# Reading an antibody interface on thiol-disulfide oxidoreductase DCC

A lysine sits on a loop just ahead of a closely spaced pair of cysteines, and both chains of an antibody Fv reach toward it. The target is thiol-disulfide oxidoreductase DCC from Alphaproteobacteria. None of these binders has been made or tested, so all structures and binding outcomes here are computed.

Target sequence: MKIFYDNKCNICSKEIQFYKKRNIKSIEWIGIHNNTEKLNKANISKESSLKEIHIIDENNNVYKGVDAFIVLWKNFKYFRYLAIIINFYPIKILAKFAYKIFAKYRFKKLYKFN

Starting Fv: VH: EVQLVESGGGLIQPGGSLRLSCAASGLTVSDYTMSWVRQAPGKGLEWVSVIDPDGSTNYADSVKGRFTISRDNSKNTLYLQMNSLRAEDTAVYYCAREGSGLDSWGQGTLVTVSS VL: DIQMTQSPSSLSASVGDRVTITCQASQDIERFLNWYQQKPGKAPKLLIYDAKNLYTGVPSRFSGSGSGTDFTFTISSLQPEDIATYYCQQGYNTPYTFGQGTRLEIK

Structure prediction before any mutation:
């Protein structure tokens, strides 16, 4: 499993370190700003990867946003139960909406100045 | 107001070492991507090194293995440790913060490597 | 490493002229290109980020365009204070290389 994350985002970096400490499976954690060759091999643009998290599973399936977090959480002792809850259809739709707002706010804060 | 102030430059012989400092105010160094950029006299800009918020570092090939970027969060200061200095390292060294580009720069500190 | 090639290396123009500087990347860098202005004895200033976005406080006579490998920087009406050296820089992947610079002078 490969996780592409924004390593210039402080919030994102702290979140990734939280998961790394608790990881019970082998996961390749890829910061996107110095690994564009790995992004290109996965057919993922850097622009797309800055806007939301991307995960590639063992079967080369690509997951984004909330769907990526669900796949990630299934690899942890206790977070797999959160994955089950969030994957429930009405809850998943709410989570996707909330994540969309968060990802837009995060992207604007980090990469746009007014 | 963001301010970046470099220090530690000077004259040094080839093979010597220097440590540059970049004192920051108006920002927390560990929250941002921070870079060193140098400019040899009469020449263009050359990117040297970067440290990202997750602590990962990267270097230009010309300095890899000789220079080390670091930060001290208690002093809100970025550092560049320069070892095995060469004449071609002679330059003004700028520290800079990355937002959507290098949007804040210090005034630079001169490093001269001469025998 | 991604090489950045600027053209021209130097340029003379009259006040009021439209000035164009180009920057070519050795590979596709999407839109991750920045433009800087540097006056003698001073630190560079960011003018344009991500190919086309004007940085805060930068006059509207400055603009940028392009994506992929070919990028253009334009001053719509040159002013005397625009005498400087201009640099492009890719922000796509480390090392974040600069172009060689374009020295702009008034005729």
């Amino acid at each position: 499993m490969k996780i592409f994350y924004d390593n210039k985002c402080n919030i994102c970096s702290k979140e990734i370190q939280f998961y790394k400490k608790r990881n019970i499976k082998s996961i390749e954690w890829i910061g996107i700003h110095n690994n564009t060759e790995k992004l290109n091999k996965a057919n993922i643009s850097k622009e797309s990867s800055l806007k939301e998290i991307h995960i590639i599973d063992e079967n080369n399936n690509v997951y984004k946003g909330v769907d990526a977090f669900i796949v990630l959480w299934k690899n942890f002792k206790y977070f797999r139960y959160l994955a089950i809850i969030i994957n429930f259809y009405p809850i998943k739709i709410l989570a996707k909406f909330a994540y969309k707002i968060f990802a837009k706010y995060r992207f604007k804060k980090l990469y746009k100045f007014n | 107001e963001v301010q970046l102030v470099e220090s530690g430059g000077g004259l040094i012989q080839p093979g010597g070492s220097l440590r540059l400092s970049c004192a920051a105010s108006g920002l927390t160094v560990s929250d941002y991507t921070m870079s060193w950029v140098r400019q040899a006299p009469g020449k263009g800009l050359e990117w040297v090194s970067v440290i990202d918020p997750d602590g990962s570092t990267n270097y230009a090939d010309s300095v890899k293995g000789r220079f080390t970027i670091s930060r001290d969060n208690s002093k809100n200061t970025l550092y560049l440790q320069m070892n095995s200095l060469r004449a071609e390292d002679t330059a003004v060294y700028y520290c800079a913060r990355e937002g959507s580009g290098l949007d804040s720069w210090g005034q630079g500190t001169l490093v001269t490597v001469s025998s | 490493d991604i090489q950045m090639t600027q053209s021209p290396s130097s340029l003379s123009a009259s006040v009021g002229d439209r000035v164009t500087i180009t920057c070519q990347a050795s590979q596709d860098i999407e839109r991750f290109l920045n433009w800087y202005q540097q006056k003698p004895g001073k630190a560079p200033k960011l003018l344009i980020y991500d190919a086309k976005n004007l940085y805060t406080g930068v006059p509207s006579r400055f603009s940028g365009s392009g994506s992929g490998t070919d990028f253009t920087f334009t001053i719509s009406s040159l002013q005397p204070e625009d005498i400087a050296t201009y640099y492009c820089q890719q922000g796509y992947n480390t090392p974040y290389t600069f172009g060689q610079g374009t020295r702009l002078e008034i005729k």

Numbering runs sequentially along each chain, and binder residues are marked VH or VL. The lysine is target K8. In the starting model, VH covers its loop while VL lies across target H33 to L50.

## VL E30D

Should VL E30D be considered a downgrade from the starting design?

Prediction: Yes, a severe one. The CDR-L1 glutamate rests against target S45 and K46 and hydrogen-bonds to the backbone of K46 and E47. With aspartate, no reliable binding pose emerges. It keeps the charge but is one carbon shorter, so it may not reach that backbone.

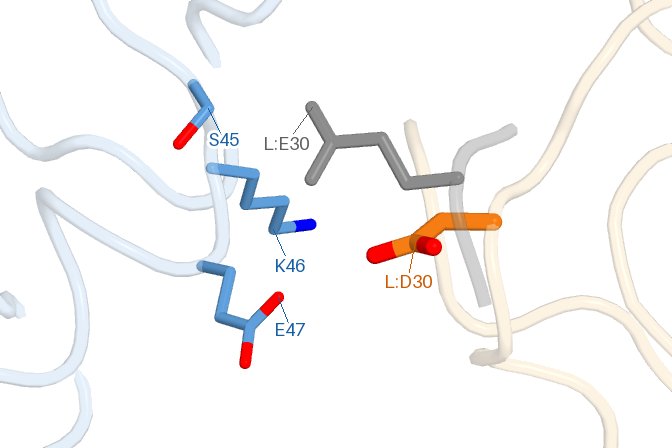
VL E30D beside target S45, K46 and E47, with the old side chain gray, the new one orange and target residues blue. Dashes in these pictures mark polar contacts in a single prediction; the text follows the consensus of the predictions, so the two can differ.

## VH E98L

What is the expected binding outcome of VH E98L?

Prediction: Likely comparable to the start. Leucine in CDR-H3 still touches target K8 but gives up the salt bridge. New contacts may compensate: the VH G99 backbone bonds to K8, and VH D103 and VL Y49 engage target F113. The mutation is not kept.

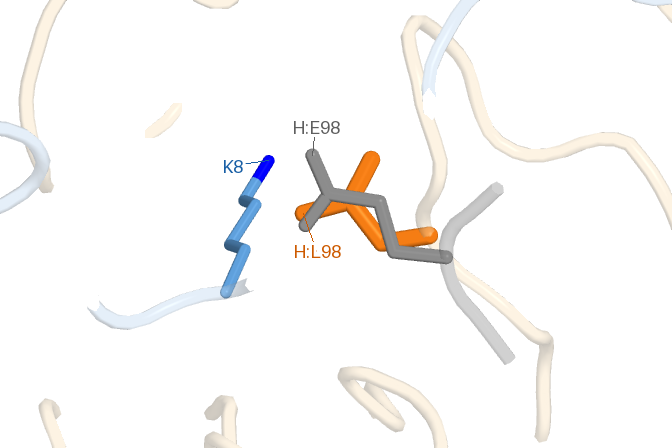
VH E98L next to target K8.

## VH D52E and VL F32L

How do VH D52E and VL F32L look for binding?

Prediction: Poor; binding deteriorates sharply. VH D52 hydrogen-bonds to target N7, and the VL F32 ring lies against target K46, E47 and L50. The variant has no dependable pose. Either a longer acid or the missing ring could be responsible.

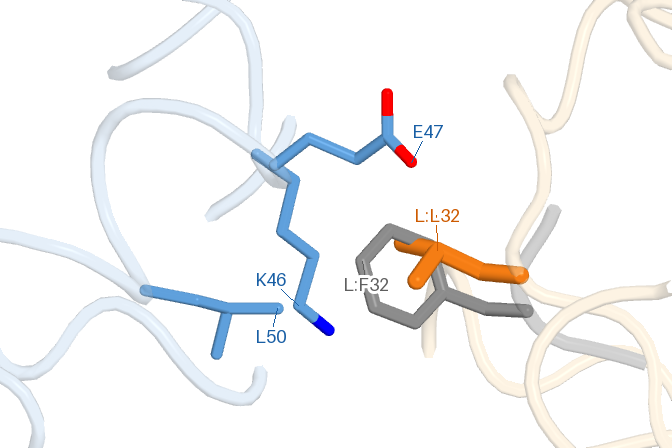
VL F32L with target K46, E47 and L50.

## VL Y49F

Does VL Y49F outperform the best design so far?

Prediction: No, they perform alike. This framework tyrosine only grazes target Y111, K112 and F113, while phenylalanine settles against K112. The hydroxyl seems to matter little in this design, and tyrosine stays.

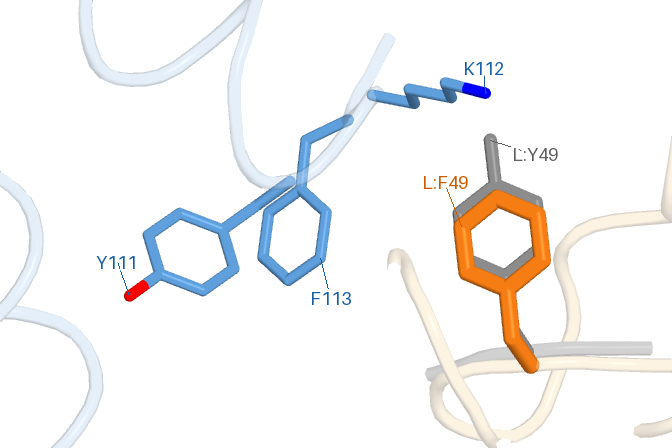
VL Y49F near target Y111, K112 and F113.

## VL F32D and VL T56D

Is the variant with VL F32D and T56D a downgrade?

Prediction: Yes, a large one. No convincing complex forms in the model. VL T56 has no stable contact to lose, so suspicion falls on VL F32D, which replaces a ring with an acid beside target E47 and the greasy L50. The pairing leaves that unproven.

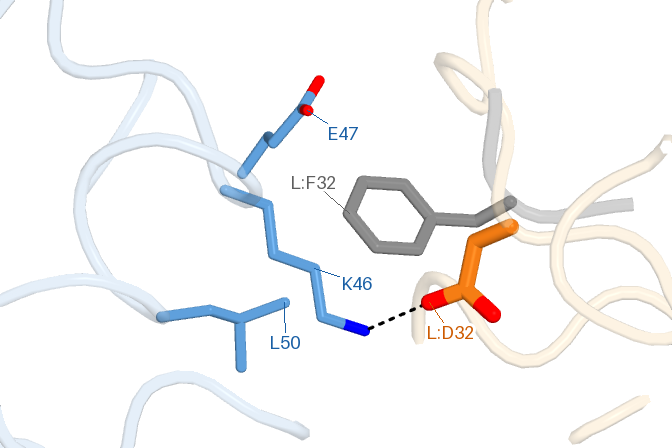
VL F32D facing target K46, E47 and L50.

## VL G91R

What should we expect from VL G91R?

Prediction: Binding is likely much impaired. This CDR-L3 glycine hydrogen-bonds to target K46 through its backbone, and arginine leaves the pose uncertain. A bulky, positive side chain may fit badly so near that lysine.

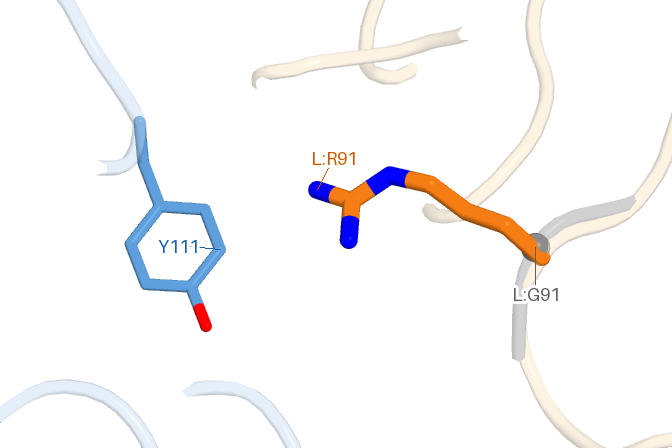
VL G91R with target Y111.

## VL E30Q and VL F32Q

How does binding fare with VL E30Q and F32Q?

Prediction: Poorly, with a steep decline. The model finds no trustworthy pose. Glutamine at VL 30 removes a like-charge pairing with target E47, but it is a weaker acceptor for backbone hydrogen bonds. At VL 32, it lacks the flat surface that covers target K46 and L50. Either loss could matter.

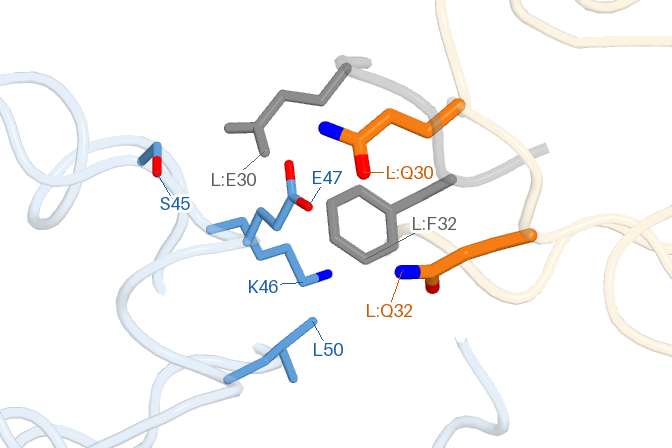
VL E30Q and F32Q around target S45, K46, E47 and L50.

## VH E98D

Does VH E98D beat the best design so far?

Prediction: Yes, it outperforms. Aspartate keeps the salt bridge to target K8, though VL Y96 loses its hydrogen bond there. The gains seen with leucine return: VH G99 bonds to K8, and VH D103 and VL Y49 meet target F113. A shorter side chain may let the loop settle, this time without sacrificing the charge pair. VH E98D is carried forward.

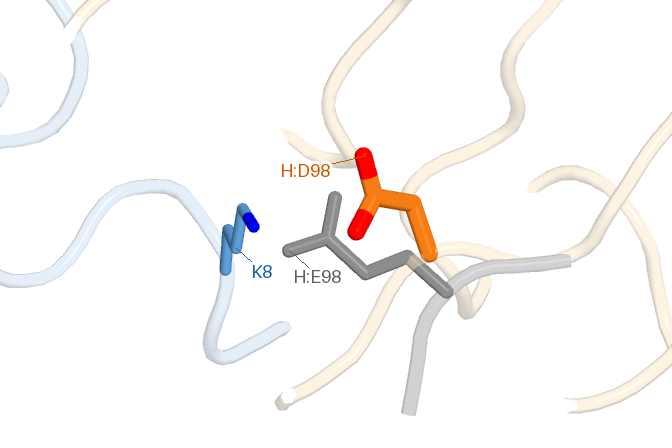
VH E98D beside target K8.

## VH P53V and VH S56K

Should VH P53V with S56K count as a downgrade?

Prediction: Yes, by a wide margin. In CDR-H2, proline nestles against target K8 and N10, whereas valine touches N7 instead. Lysine at VH 56 loses the serine's hydrogen bond to N7. VH D54 gains a bond to target Q17, which suggests the loop has shifted unhelpfully.

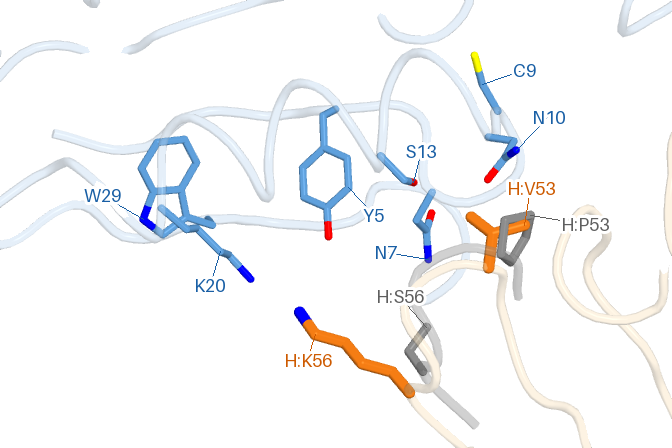
VH P53V and S56K with nearby target residues including Y5, N7, C9 and N10.

## VL T56D and VL Y92D

What outcome is expected for VL T56D with Y92D?

Prediction: Likely far weaker binding. VL T56 now hydrogen-bonds to the backbone of target F113. VL Y92 lies against target T36 and K46 and bonds to N40, a span aspartate is probably too short to cover. With both replaced, there is no credible pose.

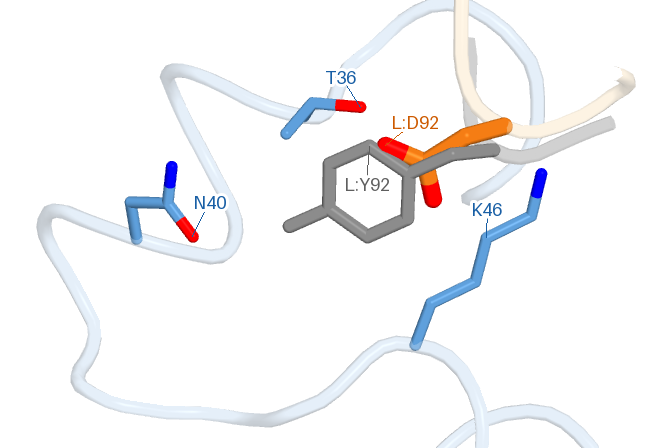
VL Y92D near target T36, N40 and K46.

## VH P53R and VL R31N

How do VH P53R and VL R31N look?

Prediction: Poor; binding falls off heavily. Arginine puts a long, positive side chain where proline fits against target K8 and N10. Asparagine cannot keep the VL R31 salt bridge to target E47. The pose is unresolved, and neither mutation can be singled out.

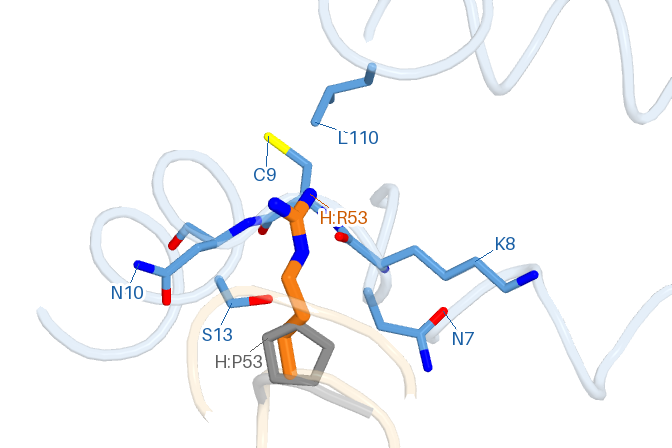
VH P53R laid onto the earlier design's pose, near target N7, K8, C9 and N10.

## VL Y92E and VL Y96F

Does VL Y92E with Y96F outperform the best design so far?

Prediction: No, it underperforms badly. Again, no reliable pose appears. VL Y96 only brushes target K8 and H33 by now, so losing the VL Y92 ring from target T36 and K46 is the likelier cause. Both acids tried there came with a second mutation, however.

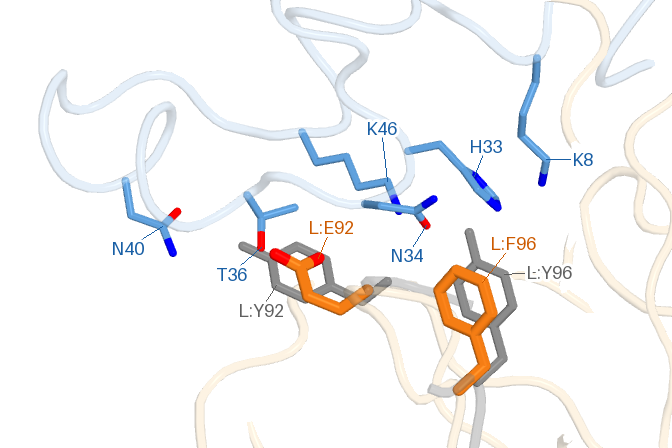
VL Y92E and Y96F with target K8, H33, T36, N40 and K46.

## VH N58D and VH G99K

Is the variant with VH N58D and G99K a downgrade?

Prediction: No, an upgrade. Lysine in CDR-H3 retains the backbone bond to target K8, bonds to the backbone of K109 and lies along L110 and F113. Its carbon chain suits those nonpolar neighbors, and its amine suits an exposed carbonyl. VH 58 loses touch with target N34, while VL L46 picks up F113. The lysine looks the likelier contributor, but it is not tested alone. Both mutations are kept.

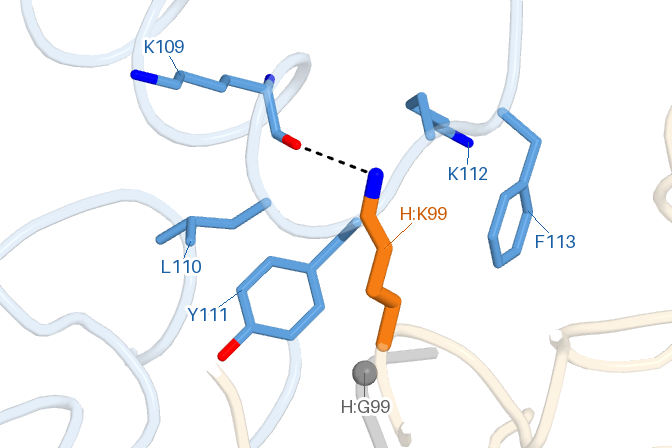
VH G99K alongside target K109 through F113.

## VH T33S and VH D52N

What is the expected effect of VH T33S with D52N?

Prediction: Likely improved binding. Serine in CDR-H1 still touches target K8, asparagine gives up the hydrogen bond to target N7, and VH P53 gains contact with target C9. The contacts do not clearly explain the improvement. Both mutations go forward.

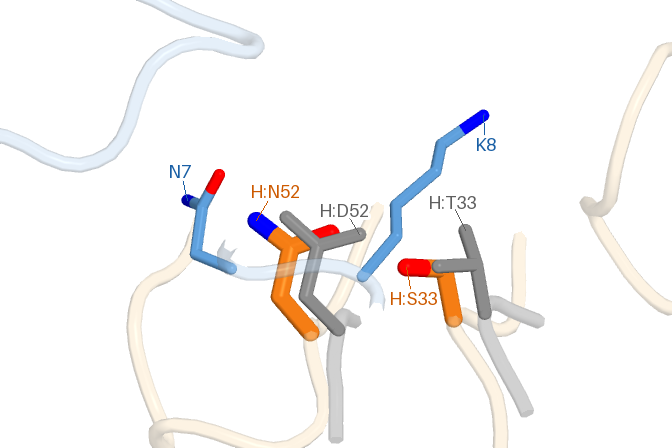
VH T33S and D52N near target N7 and K8.

## VH S100F and VL N93D

How do VH S100F and VL N93D look for binding?

Prediction: Poor, with a large drop. VL D93 keeps the asparagine's contacts with target N34, N35 and T36. Phenylalanine trades the serine's hydrogen bond to the target Y111 backbone for contact with L110 and K112, and VH K99 loses its bonds to K8 and K109. The ring may displace CDR-H3, though the added VL charge could also hurt.

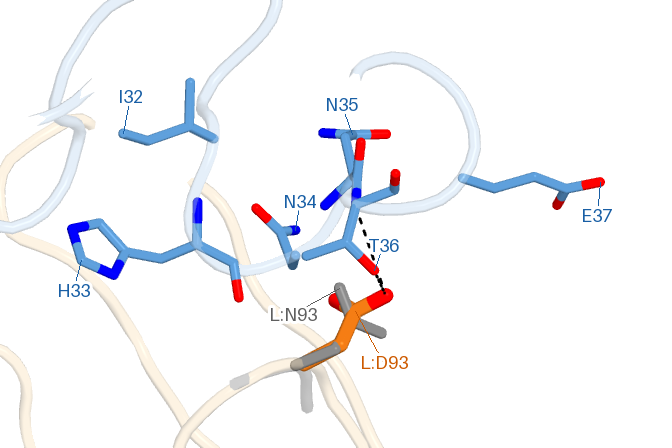
VL N93D beside target H33, N34, N35 and T36.

## VH L102F

Does VH L102F do better than the best design so far?

Prediction: No, they perform alike. Neither side chain at this CDR-H3 position makes lasting contact with the target, so the ring has little to offer. Leucine stays.

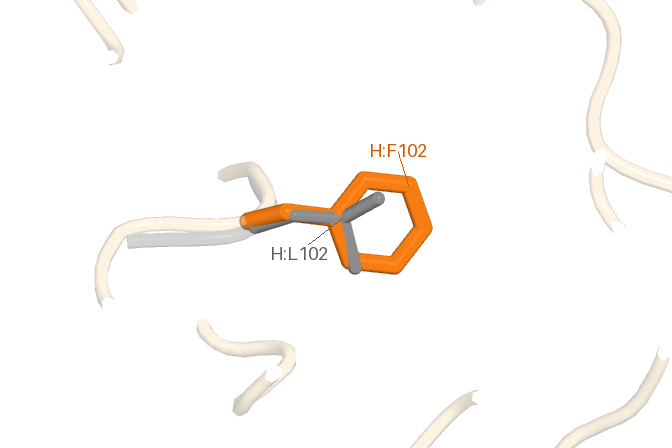
VH L102F, with no target residue close enough to draw.

## VH D31T and VH P53F

Should VH D31T with P53F be considered a downgrade?

Prediction: Yes, a major one. Threonine loses the aspartate's hydrogen bond to target N10. Phenylalanine makes a backbone bond with target N7 and reaches S13 and K14, but leaves K8 and C9. The new contacts apparently fail to make up for the old.

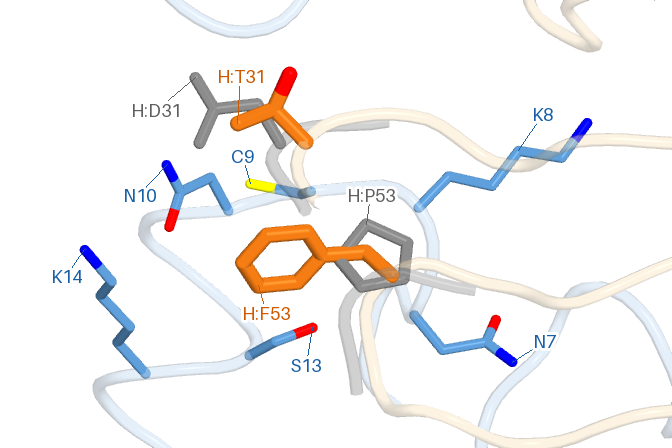
VH D31T and P53F around target N7 through N10, S13 and K14.

## The best design

The best design overall carries VH T33S, D52N, N58D, E98D and G99K, with VL unchanged. It is predicted to bind far better than the start, and its modelled interface is confident.

Final Fv: VH: EVQLVESGGGLIQPGGSLRLSCAASGLTVSDYSMSWVRQAPGKGLEWVSVINPDGSTDYADSVKGRFTISRDNSKNTLYLQMNSLRAEDTAVYYCARDKSGLDSWGQGTLVTVSS VL: DIQMTQSPSSLSASVGDRVTITCQASQDIERFLNWYQQKPGKAPKLLIYDAKNLYTGVPSRFSGSGSGTDFTFTISSLQPEDIATYYCQQGYNTPYTFGQGTRLEIK

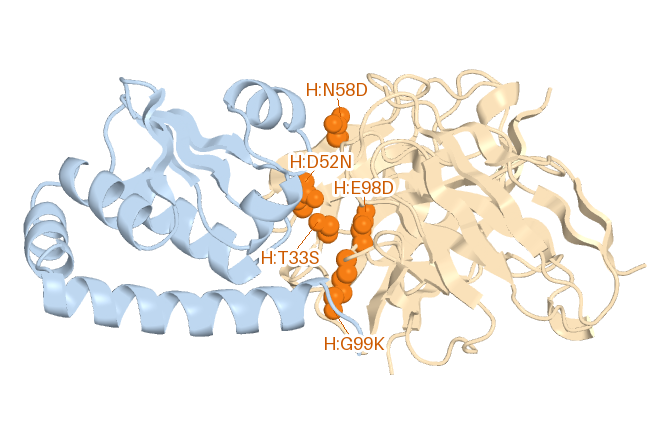
The whole final complex, with the target pale blue, the binder pale orange and side chains that differ from the start as orange spheres.

## What this target wants

Around target K8, the predictions favor a short acid at VH 98, compact residues at VH 33 and 53, and hydrogen-bonding side chains at VH 31, 54 and 56 for target N10, Y5 and N7. Along target K109 to F113, they favor lysine at VH 99 beside a small, polar VH 100.

Around target K46, they favor glutamate at VL 30, glycine at VL 91 and aromatic rings at VL 32 and 92, with VL N93 bonding to target N35 and T36.

They argue against shortening VL E30 or putting arginine at VL 91. Replacing VH P53, VL F32 or VL Y92, or enlarging VH S100, also looks risky, although that evidence comes only from paired mutations.